# Side-chain edits to a minibinder against L-ectoine synthase

The target is bacterial L-ectoine synthase.

Target sequence: MFVKKLSDTLITPAHVTGDAFESRRILLAADGLGYSFHDTVVKKGSTQRLEYKNHIEANYCIEGEGEVEEVSTGQVWPLRPGTMYVLDQHDAHIIRATQSDLRFICIFTPALSGEETHDASGSYAPPG

Starting binder: GIFTLSRDEYFVEVFLDEESRRRARLRRRRGSSGGGEVDTYTLYIYDSNGNELRVQEIEVPADATATEIFDAALEVVDEVDAEQ

In silico complex, binder last:
């Protein structure tokens, strides 16, 4: 059993910041849990296309308002606090932070290594 | 706007050239009342290690959707991938 605080993550390389996003990678493959747990901000006005071939991902919106599009169908869902979307088919999708910054809790299985250059990247090497 | 694209080992930053778009609109106003006909985006394509593989401009219709912009960017990613 251990406890992690977001404030501890913010002072480490697991805190990745870019112009379009901010990633706080609280749990990674090195933690040995079989899943990753990230706190991610998508900044207002950004549009991101993502496709994760090597991971299944669940994203739970905890702050903000925007939308997610399934690329294969063009179907769009609004994102609000309490909305979760799941990429169970390695689905290509588009996130639009239309009204505000969006904040998500992101869960990946298998876990991410944390050496990826961009958290919004859809392609990472499979863990070990 | 800020557009990013991730596919497999490739990460792409997509930047609109607002100055080029503005200049094109001014030229058309002298001969028409329409907006810009094309937008120019600059692509910065990186591998999973953060190495910059290509910097390239693309032109898309000024009314292109995000999907159309991403599709145009993916064509360049496919060319880069074929070269690896």
């Amino acid at each position: 059993m251990f406890v992690k605080k977001l404030s501890d993550t913010l002072i480490t390389p697991a805190h990745v910041t870019g112009d379009a996003f901010e990633s706080r990678r609280i749990l990674l493959a090195a933690d040995g849990l079989g899943y990753s747990f990230h706190d991610t901000v998508v900044k207002k006005g950004s549009t991101q296309r993502l496709e994760y071939k090597n991971h299944i991902e669940a994203n739970y919106c905890i702050e903000g308002e925007g939308e997610v599009e399934e690329v294969s169908t063009g179907q769009v869902w609004p994102l609000r606090p309490g909305t979760m979307y799941v990429l169970d088919q390695h689905d290509a999708h588009i996130i639009r932070a239309t009204q505000s910054d969006l904040r998500f809790i992101c869960i990946f299985t298998p876990a991410l290594s944390g050496e990826e250059t961009h958290d919004a990247s859809g392609s990472y090497a499979p863990p070990g | 706007g800020i557009f990013t694209l991730s596919r497999d080992e490739y990460f792409v930053e997509v930047f609109l050239d607002e100055e080029s778009r503005r200049r094109a609109r001014l030229r058309r106003r002298r001969g028409s009342s329409g907006g810009g006909e094309v937008d120019t985006y600059t692509l910065y394509i990186y591998d999973s290690n953060g190495n910059e593989l290509r910097v390239q401009e693309i032109e898309v219709p000024a009314d292109a959707t995000a999907t159309e912009i991403f599709d145009a960017a993916l064509e360049v990613v496919d060319e880069v991938d074929a070269e690896q």

All structures and outcomes here are computed predictions, and none has been confirmed by experiment.

## Trial 1

Q: What does F to M at position 3, in the binder's first strand, do to the starting design?

A: Predicted binding is reduced. F3 rests against target T47, whereas the methionine variant cannot be placed reliably. A flexible chain may cover that spot less firmly, and F3 stays.

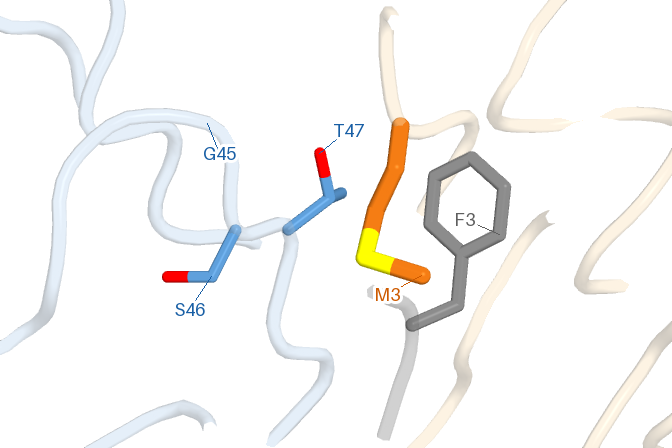
F to M at position 3, overlaid on the earlier pose, with the old side chain gray, the new one orange and target G45, S46 and T47 blue. Throughout, dashed lines are the polar contacts of just the one model drawn; a bond that most other predictions lack is treated as absent in the text.

## Trial 2

Q: How does F to I at position 11, in the binder's second strand, fare?

A: It is expected to reduce affinity greatly. The F11 ring lies against target S121, and with isoleucine no dependable complex emerges. A shorter, branched chain may not reach the same surface.

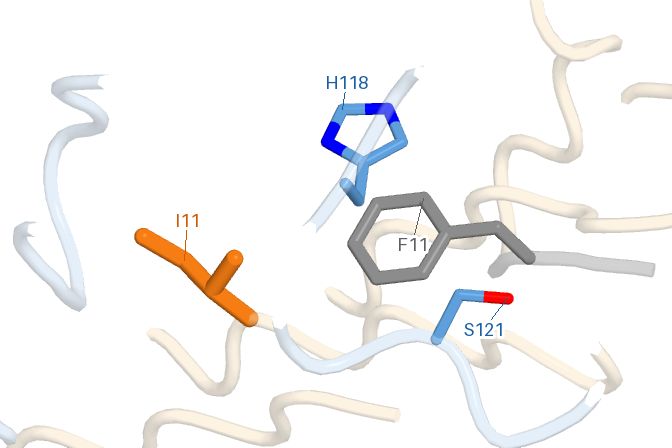
F to I at position 11, overlaid on the earlier pose near target H118 and S121.

## Trial 3

Q: What about F to E at position 11?

A: Predicted binding falls sharply. A carboxylate replaces the ring beside target S121, and the binder's placement becomes uncertain. Together with isoleucine, this suggests that the site favors a broad, nonpolar face.

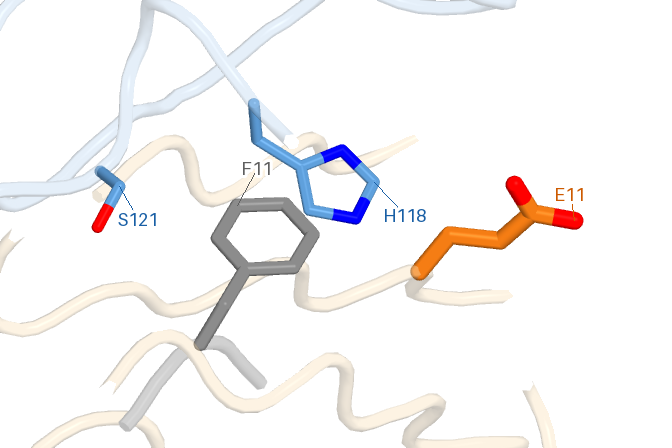
F to E at position 11, overlaid on the earlier pose near target H118 and S121.

## Trial 4

Q: What follows from E to T at position 9, in a binder loop?

A: Predicted binding is greatly reduced, and the starting design remains the running best. E9 only grazes target S123, yet the threonine variant has no reliable pose. So faint a contact does not explain the loss.

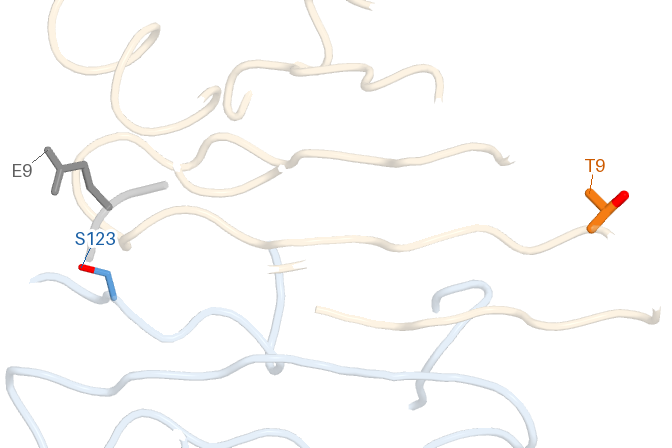
E to T at position 9, overlaid on the earlier pose near target S123.

## Trial 5

Q: How does E to K at position 9 compare?

A: Predicted binding is improved, and K9 enters the running best. The glancing contact with target S123 goes, and lysine finds no lasting partner. Attraction to nearby target E116 might help, but charge alone cannot explain why neutral threonine does so much worse than glutamate.

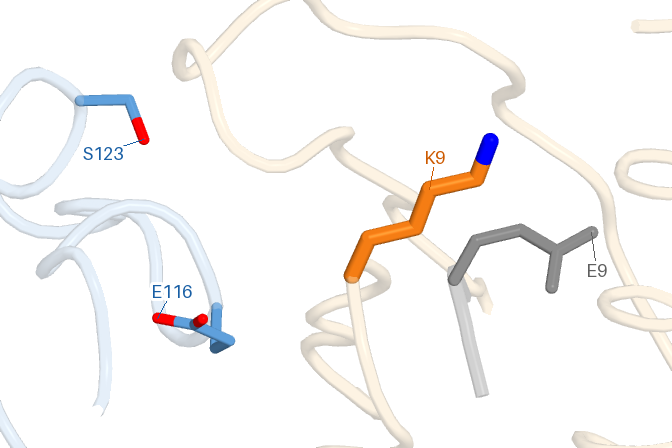
E to K at position 9, with target E116 and S123.

## Trial 6

Q: What happens with K to D at position 9?

A: The edit is expected to reduce affinity, so K9 stays. Neither residue holds a steady target contact, but binder R7 loses its contact with target E51. The loop may therefore act indirectly, by influencing the adjoining strand.

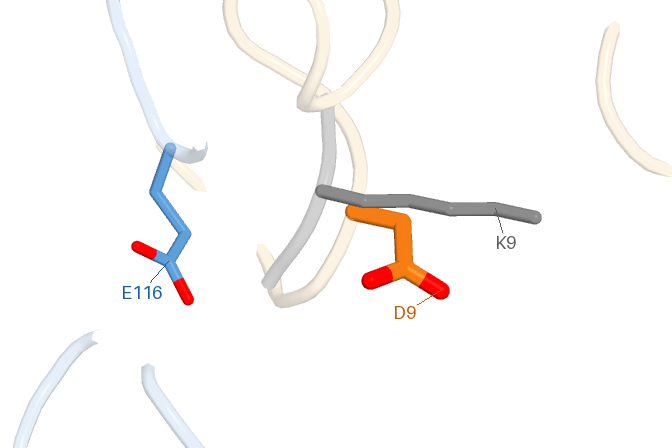
K to D at position 9, with target E116.

## Trial 7

Q: What is the effect of T to H at position 4, in the binder's first strand?

A: Predicted binding is reduced. Histidine keeps threonine's backbone hydrogen bonds to target T47 and R49, adds a hydrogen bond to D19 and touches A20 and Q48. The binder also shifts: its S6 hydrogen-bonds to target Y52 and its S48 meets target E116, while its F11 leaves target F21. The added contacts apparently do not compensate for the altered fit.

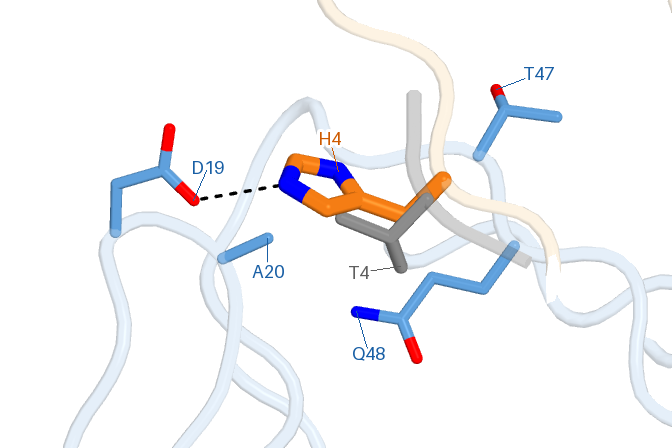
T to H at position 4, with target D19, A20, T47 and Q48.

## Trial 8

Q: How does the binder respond to D to T at position 8, just past its first strand?

A: Expected affinity drops steeply. In the running best, D8 pairs its backbone with target E51, hydrogen-bonds to the backbone of target K53 and leans against that lysine. Threonine leaves the pose unresolved, perhaps because this spot needs a short, negatively charged hydrogen-bond acceptor.

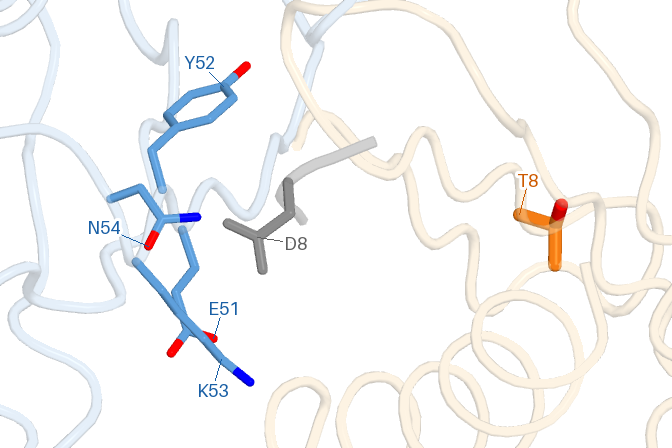
D to T at position 8, overlaid on the earlier pose near target E51, Y52, K53 and N54.

## Trial 9

Q: What does D to L at position 8 do?

A: It greatly reduces predicted binding, with no trustworthy pose. Leucine is shaped much like aspartate, but its side chain offers target K53 neither charge nor a hydrogen bond. Both replacements point to a role for the carboxylate, and D8 stays.

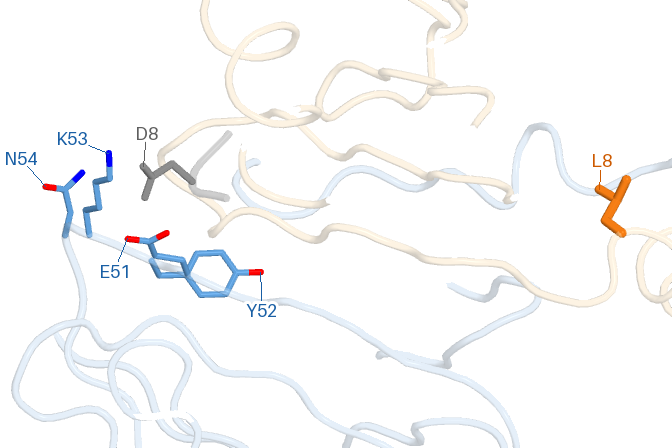
D to L at position 8, overlaid on the earlier pose near target E51, Y52, K53 and N54.

## Trial 10

Q: How does F to L at position 3 fare?

A: It is expected to enhance affinity, and L3 joins K9 in the running best. Leucine keeps phenylalanine's contact with target T47 while the binder settles into a shifted pose. Being smaller than phenylalanine and less flexible than methionine, it may fit more snugly, though the contacts alone do not establish this.

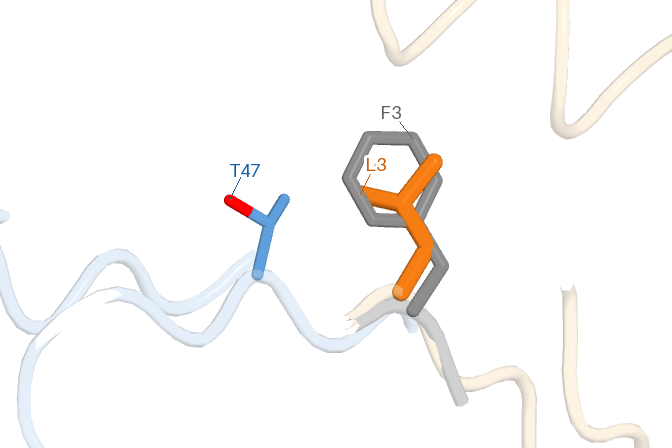
F to L at position 3, with target T47.

## Trial 11

Q: What comes of F to P at position 11?

A: Predicted binding is much reduced. F11 now nestles against target F21, A120 and S121, and the proline variant cannot be positioned with confidence. Like the other replacements, proline removes the ring, and its lack of a backbone NH may also disturb the binder's strand.

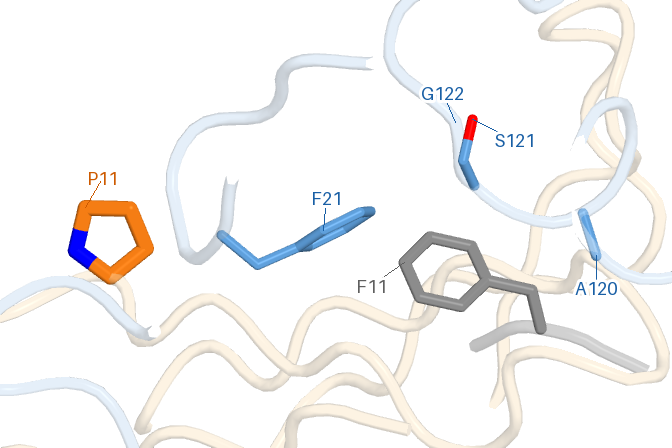
F to P at position 11, overlaid on the earlier pose near target F21, A120, S121 and G122.

## Trial 12

Q: What happens with F to D at position 70, in the binder's second helix?

A: A large loss of affinity is predicted. F70 covers target T47, Q48, R49 and I94, and aspartate yields no credible complex. A small, charged group is probably a poor match for the isoleucine and the nonpolar parts of its neighbors.

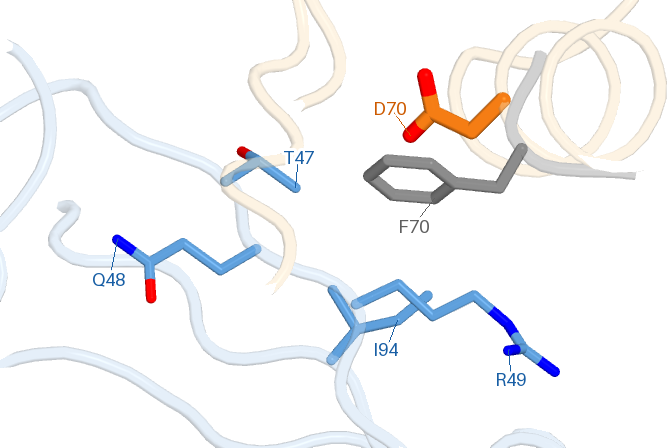
F to D at position 70, overlaid on the earlier pose near target T47, Q48, R49 and I94.

## Trial 13

Q: What about the opposite charge, F to R at position 70?

A: Predicted binding is again greatly reduced, and the pose is uncertain. Arginine has more reach, but would bring positive charge to the ring's place beside target R49 and I94. Losses with both charges suggest that hydrophobic packing matters here, and F70 is retained.

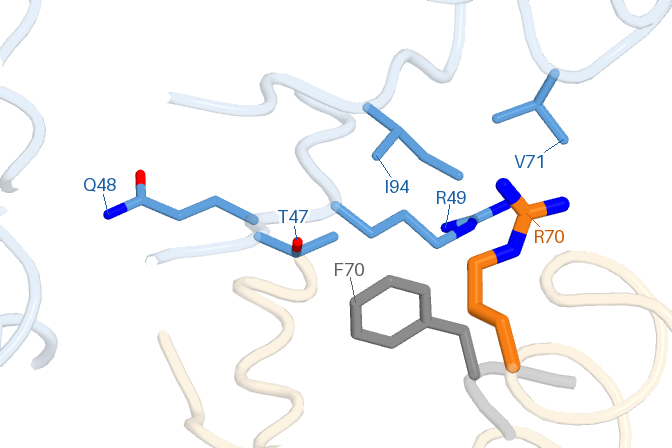
F to R at position 70, overlaid on the earlier pose near target T47, Q48, R49, V71 and I94.

## Trial 14

Q: What follows from R to V at position 7, at the end of the binder's first strand?

A: This edit is expected to reduce affinity. R7 lies against target E51, whereas valine only brushes E51 and K53. Elsewhere, binder S6 gains contact with target L50, and binder I2 parts from target S46. Arginine's length and positive charge probably suit the glutamate better.

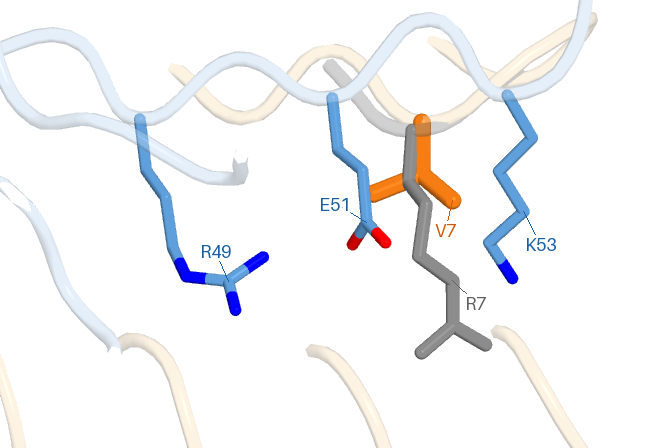
R to V at position 7, with target R49, E51 and K53.

## Trial 15

Q: What is the effect of L to E at position 74, in the binder's second helix?

A: Predicted binding is strongly reduced, so L74 stays. Leucine's packing against target R49 gives way to a salt bridge, but the new carboxylate also sits near negatively charged target E51. The pose moves, and binder R7 loses touch with E51. Repulsion and lost packing plausibly outweigh the new ion pair.

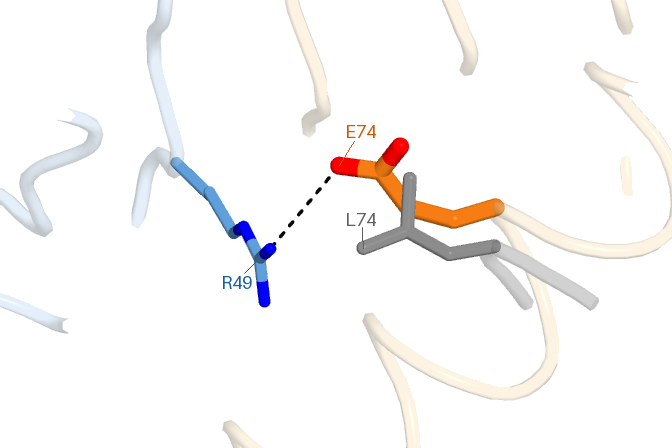
L to E at position 74, with target R49.

## Trial 16

Q: What is the effect of A to D at position 66, in the same helix?

A: Predicted binding is improved, and D66 is carried forward. Alanine scarcely reaches target T47 and R96, while aspartate presses against T47 and forms a salt bridge with R96. Binder S6 also gains contact with target Y52. This ion pair probably helps because it gives up almost no existing packing.

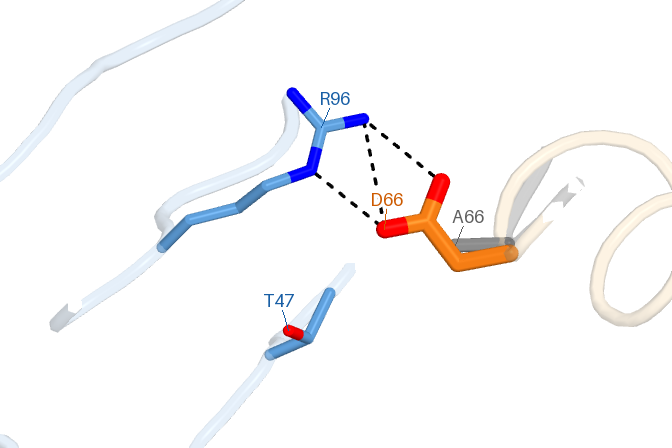
A to D at position 66, with target T47 and R96.

## What this target wants from a binder

The overall best design combines F to L at position 3, E to K at position 9 and A to D at position 66. Its predicted binding is greatly improved over the start, and its interface is modelled with confidence.

Final binder: GILTLSRDKYFVEVFLDEESRRRARLRRRRGSSGGGEVDTYTLYIYDSNGNELRVQEIEVPADATDTEIFDAALEVVDEVDAEQ

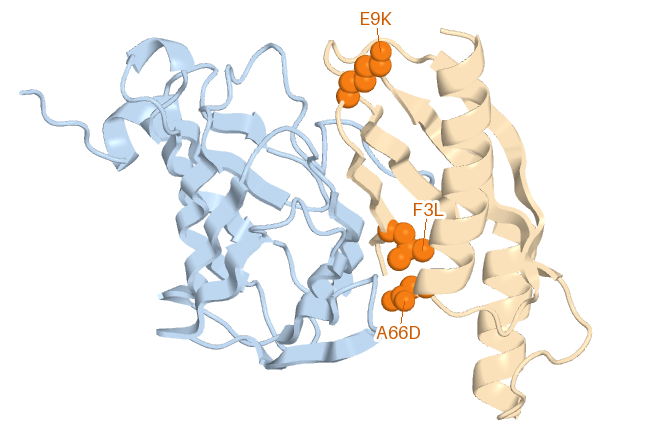
The whole final complex, with the target pale blue, the binder pale orange and side chains that differ from the start as orange spheres.

The predictions favor a binder strand paired with the target's, using backbone hydrogen bonds from binder positions 2, 4, 6 and 8 to target G45, T47, R49 and E51. Along this stretch they prefer leucine at 3 against target T47, threonine over histidine at 4, arginine at 7 beside target E51 and aspartate at 8 against target K53. Lysine is the best residue tried at 9, for reasons the contacts leave open.

Beyond that stretch, they favor aromatic rings at binder position 11, against target H118, A120 and S121, and at 70, over target T47, R49 and I94. The binder's helix also does best with nonpolar leucine at 74 against target R49 and a short acid at 66 facing target R96. The predictions argue against giving up either ring or the aspartate at 8, and against trading packing for a salt bridge that puts an acid near target E51.